# Fitting a nanobody to an acidic, aromatic surface

Carboxylates and aromatic rings make different demands on a binder. A carboxylate is costly to strip of water unless it gets a polar partner, while a ring offers a surface for close packing. The two lie side by side at this site on a DUF7668 domain-containing protein from an unclassified Emticicia.

Target sequence: MKKNNIEKILKKVVEYLTDGNYNLVYENDKNKRLSIAEIETAIKEYNGTISFPPNNAFDNFYDYNDESSNENFIEFNLWFDNSESDLTLSITIYETGEYSIEDIHVL

Starting nanobody: QVQLVETGGGLVQAGGSLRLSCAASGNDFKFIIMGWYRQAPGKQRELVAAISITGFPKYADSVQGRFTISRDNAKNAVYLQMNSLTPEDTAVYFCNALRRDLDNRRELIEYWGQGTQVTVSS

The two are predicted to dock like this:
């Protein structure tokens, strides 16, 4: 999957999280491994206030797969108080534009 | 099967420097987190530094500014540069790594090295 397609979906999910739209994150999650409450708790119990990253931050993710894959497993650090944090979004992004939240985990 | 092998420990005088290295063997996967813990005699094991697969570092307050963690994802290795060492840094240093369980991606599998002794003399 091309990097730009990954970044597009990633931005959408992070926007939902930043806006507190946890129900939208959950409803659009293909596999629904985390409940709405688990998503909300992971964000709200972290010290600080979630903030939307600068655009260039979306270039900085780890992809376990390559561009030839039709699904890509991604690690991306969420931002709090306008700084990169150790709270990591683990997400699978599908070529269809769908996604699955795998985990939201601190370092 | 997977082994974490530490190198670079030893005896150093206060104010000195050491570089610890840890490499994983027996695996073809990457670790979401790699890092270093230390344990002095009679003390609890404590985090020294950790680094995410994206390269984001985290440090214990006691080592901030003196120690630098880095990783080489291609070599499955993590490094700890330790500067301005004091006798209070004397401990066994353990390499630690966490991987995603490919069958249950919410689960992390934890690995530990055998440890390497660091001794800082006054």
């Amino acid at each position: 999957m091309k990097k730009n397609n990954i970044e597009k979906i990633l931005k959408k999910v992070v926007e939902y999280l930043t806006d507190g739209n946890y129900n939208l994150v959950y409803e659009n999650d293909k596999n629904k491994r985390l409940s709405i409450a688990e998503i909300e708790t992971a964000i709200k119990e972290y010290n600080g206030t979630i903030s939307f990253p600068p655009n260039n931050a979306f270039d900085n993710f780890y992809d376990y797969n390559d561009e030839s894959s039709n699904e890509n497993f991604i690690e991306f650090n969420l931002w709090f108080d306008n700084s990169e944090s150790d709270l990591t979004l683990s997400i699978t992004i599908y070529e269809t534009g769908e996604y699955s939240i795998e985990d939201i985990h601190v370092l | 099967q997977v082994q974490l092998v530490e190198t670079g420990g030893g005896l150093v005088q206060a104010g000195g420097s050491l570089r610890l290295s840890c490499a994983a063997s027996g695996n073809d996967f990457k670790f979401i987190i790699m890092g270093w813990y230390r344990q002095a005699p009679g003390k609890q094991r404590e985090l020294v530094a950790a680094i995410s697969i994206t390269g984001f570092p985290k440090y214990a307050d006691s080592v901030q500014g003196r120690f630098t963690i880095s990783r080489d994802n291609a070599k499955n290795a993590v490094y700890l540069q330790m500067n301005s060492l004091t006798p209070e840094d004397t401990a066994v240093y353990f390499c630690n790594a966490l991987r995603r369980d490919l069958d249950n991606r919410r689960e992390l599998i934890e690995y530990w090295g055998q440890g390497t002794q660091v001794t800082v003399s006054s």

The structures here are generated by modelling, and every effect on binding is predicted from them rather than measured. Numbering runs sequentially along each chain, without an antibody scheme. Each design is built on and compared with the baseline, the best sequence up to that point.

## CDR1 and the target's terminal leucine

The p.Ile32Val variant is predicted to bind more tightly than the starting nanobody, and it becomes the baseline. In CDR1, Ile32 packs against the target's Glu75, whereas valine reaches both Glu75 and Leu107. The binder's Lys58 also trades packing on Leu107 for a hydrogen bond to its backbone, and its Lys30 meets the target's Tyr62. Valine is still branched and nonpolar but one carbon smaller, which may let the loop settle more closely.

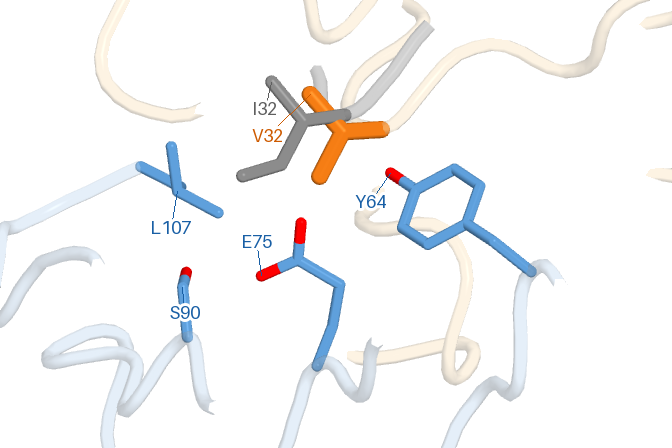
The p.Ile32Val substitution near target Tyr64, Glu75, Ser90 and Leu107, with the old side chain in gray, the new one in orange and target residues in blue. Here and below, any dashes link polar atoms that lie close in one sampled model; some don't hold up in repeat predictions, and the text doesn't count them.

Given p.Ile33Leu, the binder is predicted to bind better, so this substitution is carried forward too. Both isomers pack against the target's Leu107. The contacts don't explain the gain, though moving the branch point away from the backbone could improve the fit between the two nonpolar side chains.

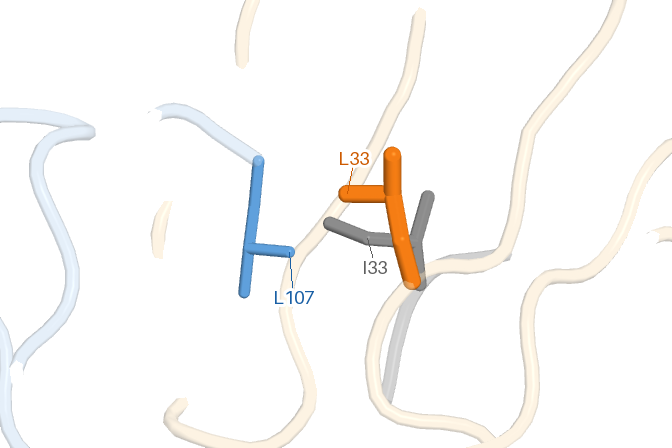
The p.Ile33Leu substitution beside target Leu107.

## CDR3 and the loop periphery

After p.Leu108Asp, the model predicts a large loss in affinity, and the baseline stands. The binder's Leu108, in CDR3, only grazes the target's Leu107, and aspartate makes no lasting contact. So small a contact hardly accounts for the loss. Leucine may support the loop's shape, or a carboxylate may be unwelcome this near an acidic target.

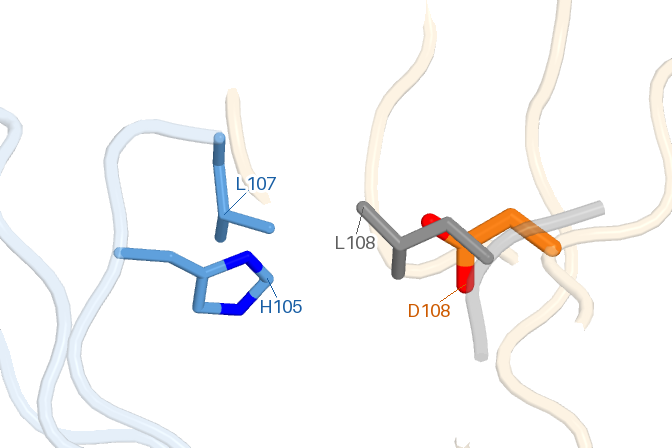
The p.Leu108Asp substitution with target His105 and Leu107.

If p.Arg100Glu is made, the binder is expected to bind far worse, and the substitution is dropped. The binder's Arg100 packs on the target's Tyr64 and Phe73, forms salt bridges with Glu75 and Asp103, and hydrogen bonds to Ser90. The glutamate variant cannot be placed reliably on the target. The likely cause is that an acid now faces the carboxylates that arginine pairs with.

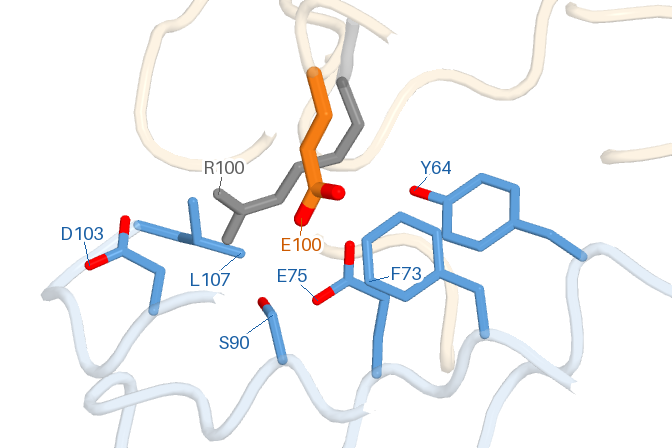
The p.Arg100Glu variant overlaid on the earlier pose, with target Tyr64, Phe73, Glu75, Ser90, Asp103 and Leu107.

For p.Phe29Asp/p.Asp101Ser, the computed verdict is beneficial, and both substitutions enter the baseline. Neither position, in CDR1 and CDR3 respectively, holds a steady target contact before or after. Elsewhere, the binder's Thr54 and Arg100 gain packing on the target's Glu75, and framework Asn73 takes over from Lys30 against the target's Tyr62. Arg100 gives up its contacts with the target's Tyr64 and Ser90. The effect looks indirect, and neither substitution can be credited individually.

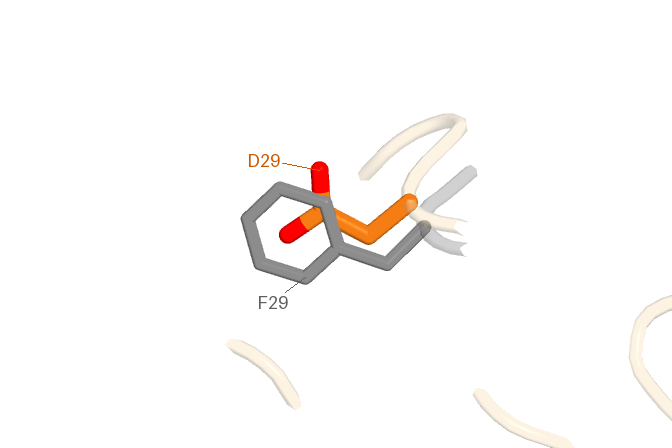
The p.Phe29Asp substitution, with no target residue near enough to draw.

## CDR2 and outward positions of CDR3

The p.Ser52Asp variant is predicted to bind much less tightly than the baseline and is not kept. The binder's Ser52, in CDR2, just brushes the target's Asn77. Aspartate finds no stable partner and the nanobody shifts, pulling its Lys30 and Ile53 off the target's Tyr64, and its Val32 off Glu75. This suggests that the spot has little room for a larger, charged group.

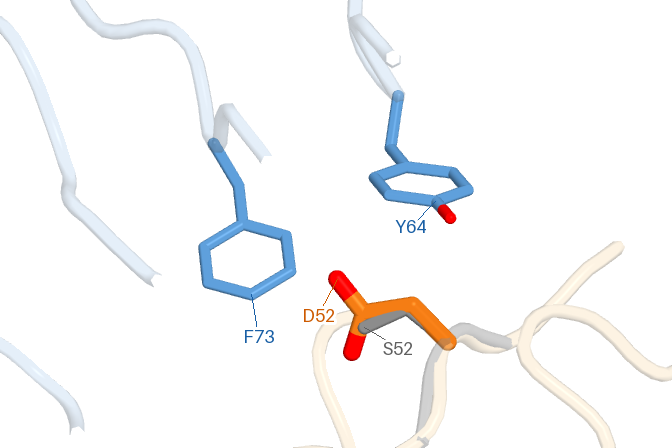
The p.Ser52Asp substitution, with the old binder overlaid on the new pose and target Tyr64 and Phe73 shown.

With p.Asp103Glu, the binder is expected to bind no differently, so the baseline keeps its aspartate. This CDR3 position has no steady contact with the target in either form. Lengthening the side chain while keeping its charge apparently matters little here.

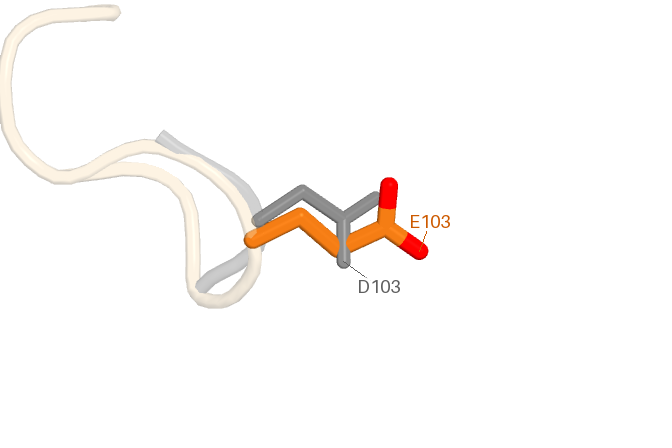
The p.Asp103Glu substitution, with no target residue in drawing range.

After p.Pro57Lys/p.Asp103Glu, predicted affinity falls steeply, and the pair is set aside. Neither binder position engages the target before or after. The binder's Arg105 gains a hydrogen bond to the target's Thr92, while its Asn73 leaves Tyr62. Since p.Asp103Glu alone looks neutral, suspicion falls on removing the CDR2 proline, although the two could act together.

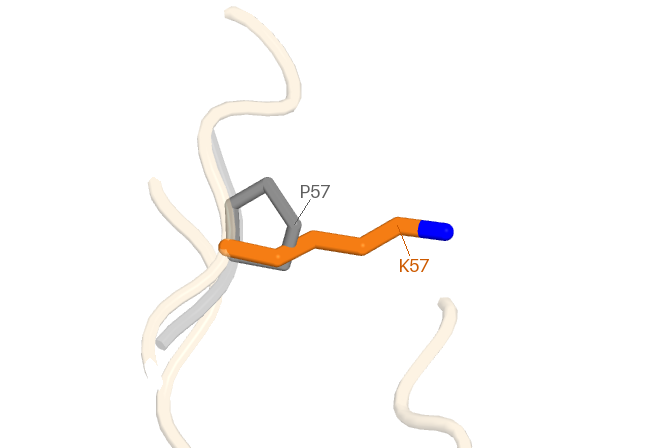
The p.Pro57Lys substitution from this pair, with no target residue close by.

If p.Phe56Trp is made, the binder is predicted to bind far worse, so phenylalanine stays. In CDR2, Phe56 lies against the target loop of Glu84, Ser85 and Asp86, and tryptophan covers the same residues. However, the binder's Lys58 loses its packing and salt bridge with Asp86, and its Val32 leaves the target's Glu75. New contacts from binder Ser52 to target Leu107 and binder Thr54 to target Asn77 apparently do not compensate. The larger ring seems to fit at its neighbors' expense.

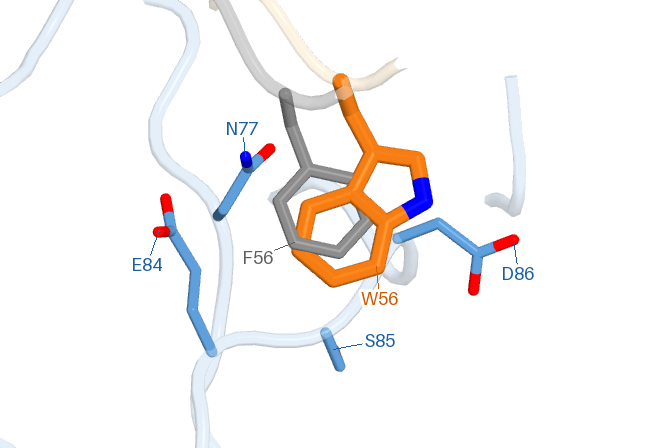
The p.Phe56Trp substitution against target Asn77, Glu84, Ser85 and Asp86.

The computed verdict on p.Ile53Tyr/p.Lys58Phe is strongly detrimental, and neither substitution is retained. In the baseline, Ile53 packs against the target's Tyr62, Tyr64 and Glu75, while Lys58 pairs with Asp86 and hydrogen bonds to the Leu107 backbone. No dependable pose emerges for the variant. Tyrosine may crowd the target's rings, and phenylalanine cannot make lysine's polar bonds, but this design does not separate the two effects.

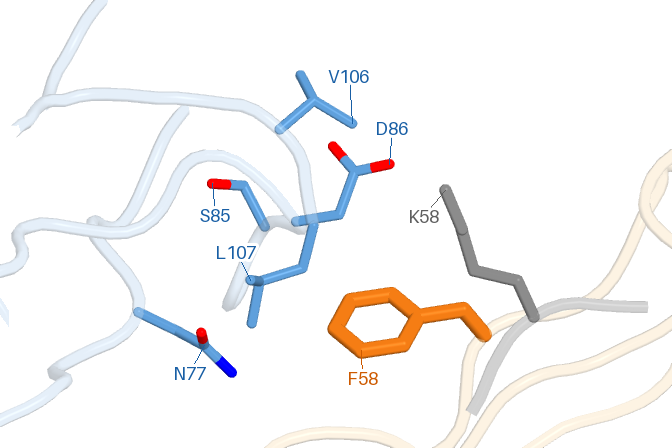
The p.Lys58Phe substitution with target Asn77, Ser85, Asp86, Val106 and Leu107.

The p.Pro57Lys/p.Glu110Asp variant is expected to bind much more weakly, leaving the baseline as it is. Position 57 and CDR3 position 110 have no steady target contact with either set of residues. The binder's Thr54 and Arg100 lose packing on the target's Glu75, while gaining contacts with Tyr62 and Ser90 respectively, and its Asn73 leaves Tyr62. Altered loop shapes could be responsible, though the blame cannot be assigned to one substitution.

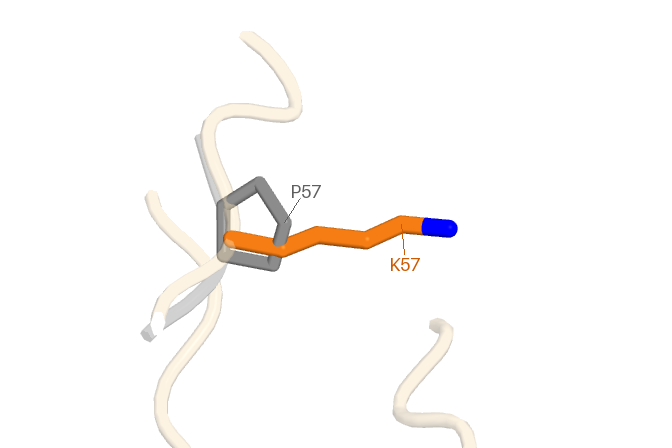
The p.Pro57Lys substitution in this combination, with no target residue near enough to show.

## Around the target's last strand, and the CDR2 backbone

Given p.Leu33Arg, the binder is predicted to bind worse, so leucine remains. Leu33 packs against the target's Leu107, which arginine scarcely reaches. The binder's Arg100 gains hydrogen bonds to the target's Ser90 and His105 but loses its salt bridge with Asp103. Even on an acidic target, this position seems to need a nonpolar partner for Leu107.

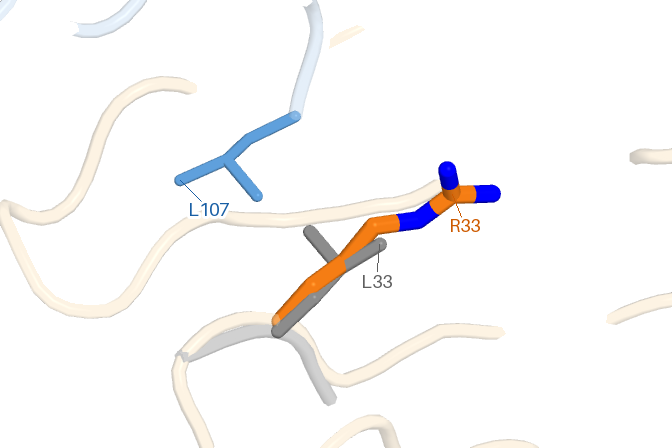
The p.Leu33Arg substitution next to target Leu107.

After p.Leu98Lys, modelled affinity is about level with the baseline, which is retained. Neither leucine nor lysine at this CDR3 position makes a sustained target contact. A positive charge with no partner in reach appears to offer little.

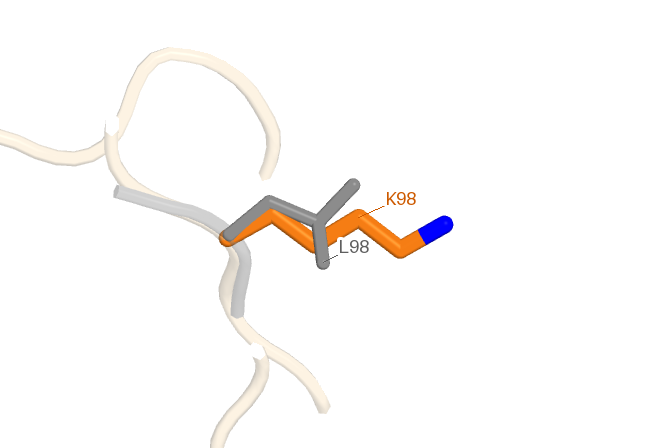
The p.Leu98Lys substitution, with no target residue close enough to appear.

If p.Pro57Lys is made alone, the binder is expected to bind worse, and proline is kept. Neither residue contacts the target steadily, but the binder's Asn73 again loses the target's Tyr62. Proline restricts the backbone and may hold the neighboring Phe56 and Lys58 in position. The predicted loss is smaller than in either earlier pair, so the accompanying substitutions may add to it, even p.Asp103Glu, which looks neutral by itself.

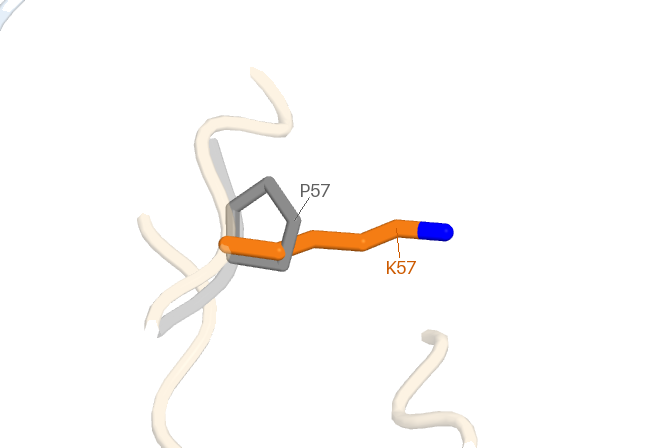
The p.Pro57Lys substitution alone, with no target residue within drawing distance.

## The central strands and the acidic loop

For p.Arg100Tyr, the computed verdict is inconsequential, so the baseline keeps arginine. Arg100 packs on the target's Phe73 and Glu75 and forms salt bridges with Glu75 and Asp103. Tyrosine keeps that packing, extends it to Tyr64 and His105, and hydrogen bonds to Glu75, Ser90 and His105. Nearby, the binder's Arg105 gains salt bridges to the target's Glu71 and Glu102, while its Arg106 loses the one to Glu38. Positive charge at position 100 thus seems dispensable. Arginine and tyrosine both offer a flat surface and a hydrogen bond donor for the target's Glu75, which glutamate does not.

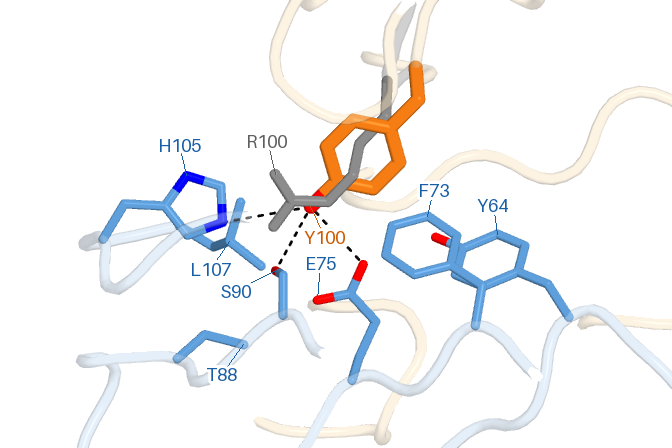
The p.Arg100Tyr substitution among target Tyr64, Phe73, Glu75, Thr88, Ser90, His105 and Leu107.

The p.Ser52Asp/p.Pro57Lys variant is predicted to bind far less tightly and is discarded. In the baseline, Ser52 lightly touches the target's Asn77 and Pro57 has no steady partner. With both replaced, the model settles on no convincing arrangement. Each substitution is predicted to hurt alone, and nothing suggests that their opposite charges rescue each other.

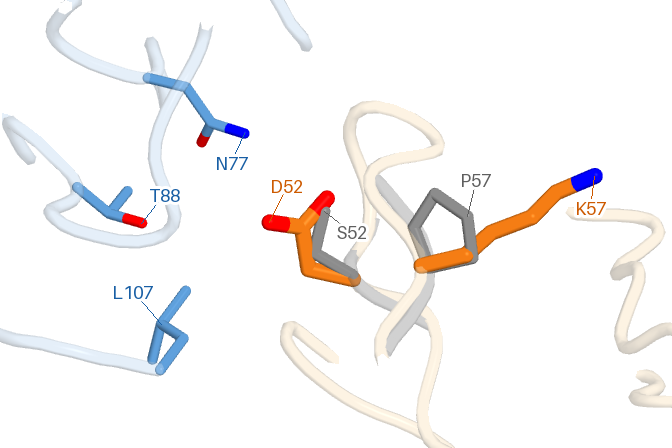
The p.Ser52Asp/p.Pro57Lys variant superimposed on the earlier pose, with target Asn77, Thr88 and Leu107.

With p.Phe56Arg, the binder is expected to bind far worse, and the baseline is unchanged. Phe56 rests on the target's Glu84, Ser85 and Asp86, so arginine might seem a natural match, yet the variant has no trustworthy pose. This loop apparently suits a compact, rigid ring better than a flexible cation.

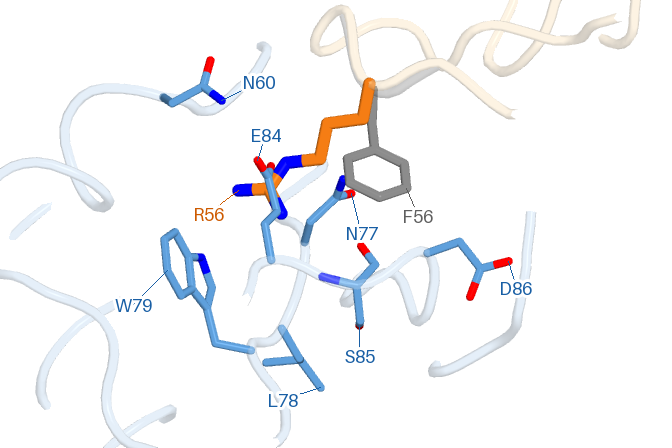
The p.Phe56Arg variant overlaid on the earlier pose, with target Asn60, Asn77, Trp79 and Glu84 to Asp86 among the residues shown.

After p.Phe56Ser, the binder shows a large predicted loss in affinity, and this design is also left behind. Where phenylalanine covers the target's Glu84 to Asp86, serine only skims Asn77 and Glu84. The binder's Ile53 and Thr54 lose the target's Glu75, and Ile53 also leaves Tyr64, although some new packing appears elsewhere. Together with tryptophan and arginine, this suggests that both size and shape matter at position 56.

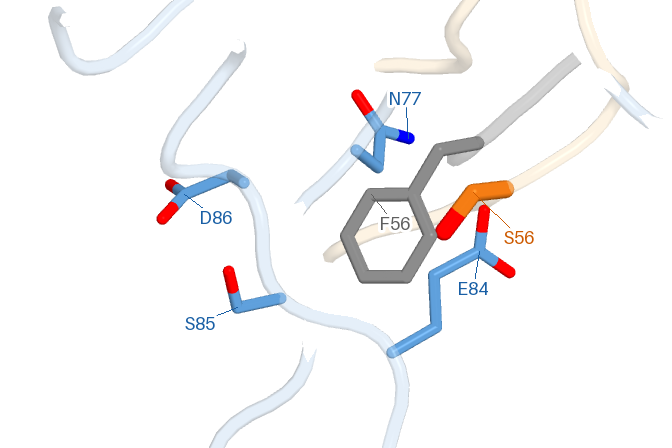
The p.Phe56Ser substitution near target Asn77, Glu84, Ser85 and Asp86.

If p.Ile53Ser is made, the binder is expected to bind far worse, so isoleucine stays. The binder's Ile53 packs against the target's Tyr62, Tyr64 and Glu75, and with serine the nanobody's placement becomes uncertain. A small hydroxyl side chain probably cannot replace the nonpolar bulk against those rings.

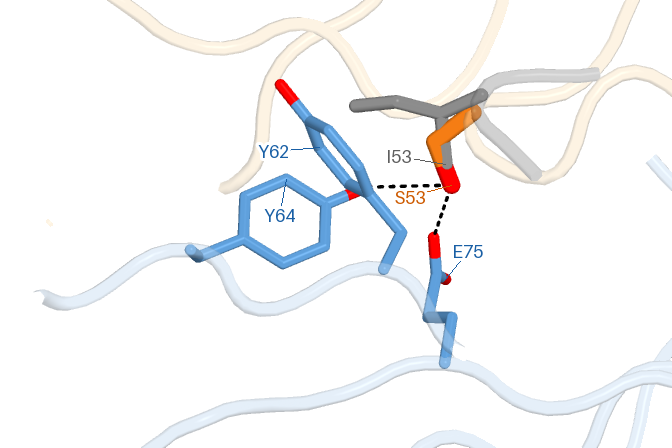
The p.Ile53Ser substitution with target Tyr62, Tyr64 and Glu75.

## What this surface asks of a binder

The best design overall carries p.Phe29Asp/p.Ile32Val/p.Ile33Leu/p.Asp101Ser. It is predicted to bind far better than the starting nanobody, and its interface is modelled with confidence.

Final sequence: QVQLVETGGGLVQAGGSLRLSCAASGNDDKFVLMGWYRQAPGKQRELVAAISITGFPKYADSVQGRFTISRDNAKNAVYLQMNSLTPEDTAVYFCNALRRSLDNRRELIEYWGQGTQVTVSS

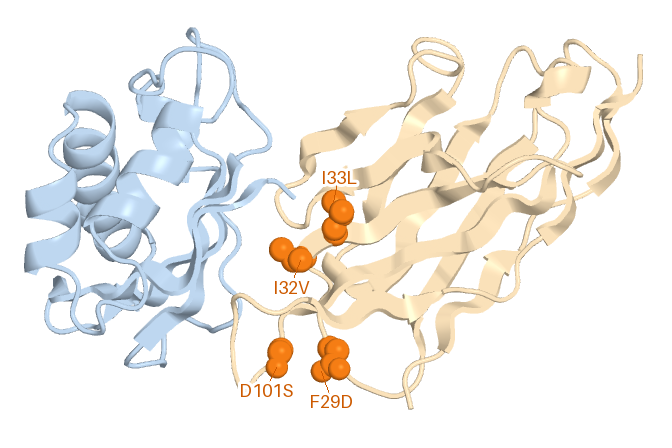
The final complex, with the target in pale blue, the binder in pale orange and side chains that differ from the start as orange spheres.

The predictions favor closely fitted nonpolar side chains in CDR1 and CDR2. On the binder, that means Val32 against the target's Glu75 and Leu107, Leu33 against Leu107, Ile53 against Tyr62 and Tyr64, and Phe56 on the Glu84 to Asp86 loop. At binder position 100, they favor a flat hydrogen bond donor, arginine or tyrosine, facing the target's Phe73 and Glu75.

The modelled interface also places binder Thr54 on target Phe61 and Glu75, Lys58 with Asp86, Arg105 on Phe73 and Glu102, and Arg106 with Glu38 and Asp103, though none of these binder residues is tested alone. The binder's Ser52, Pro57 and Leu108 appear worth preserving despite having little or no direct contact.

The predictions argue against acids at binder positions 52, 100 and 108, a larger or smaller residue at 56, and serine at 53. They also give no support to adding positive charge simply because the target is acidic, since a new lysine or arginine at 33, 56, 57 or 98 is at best neutral in the models.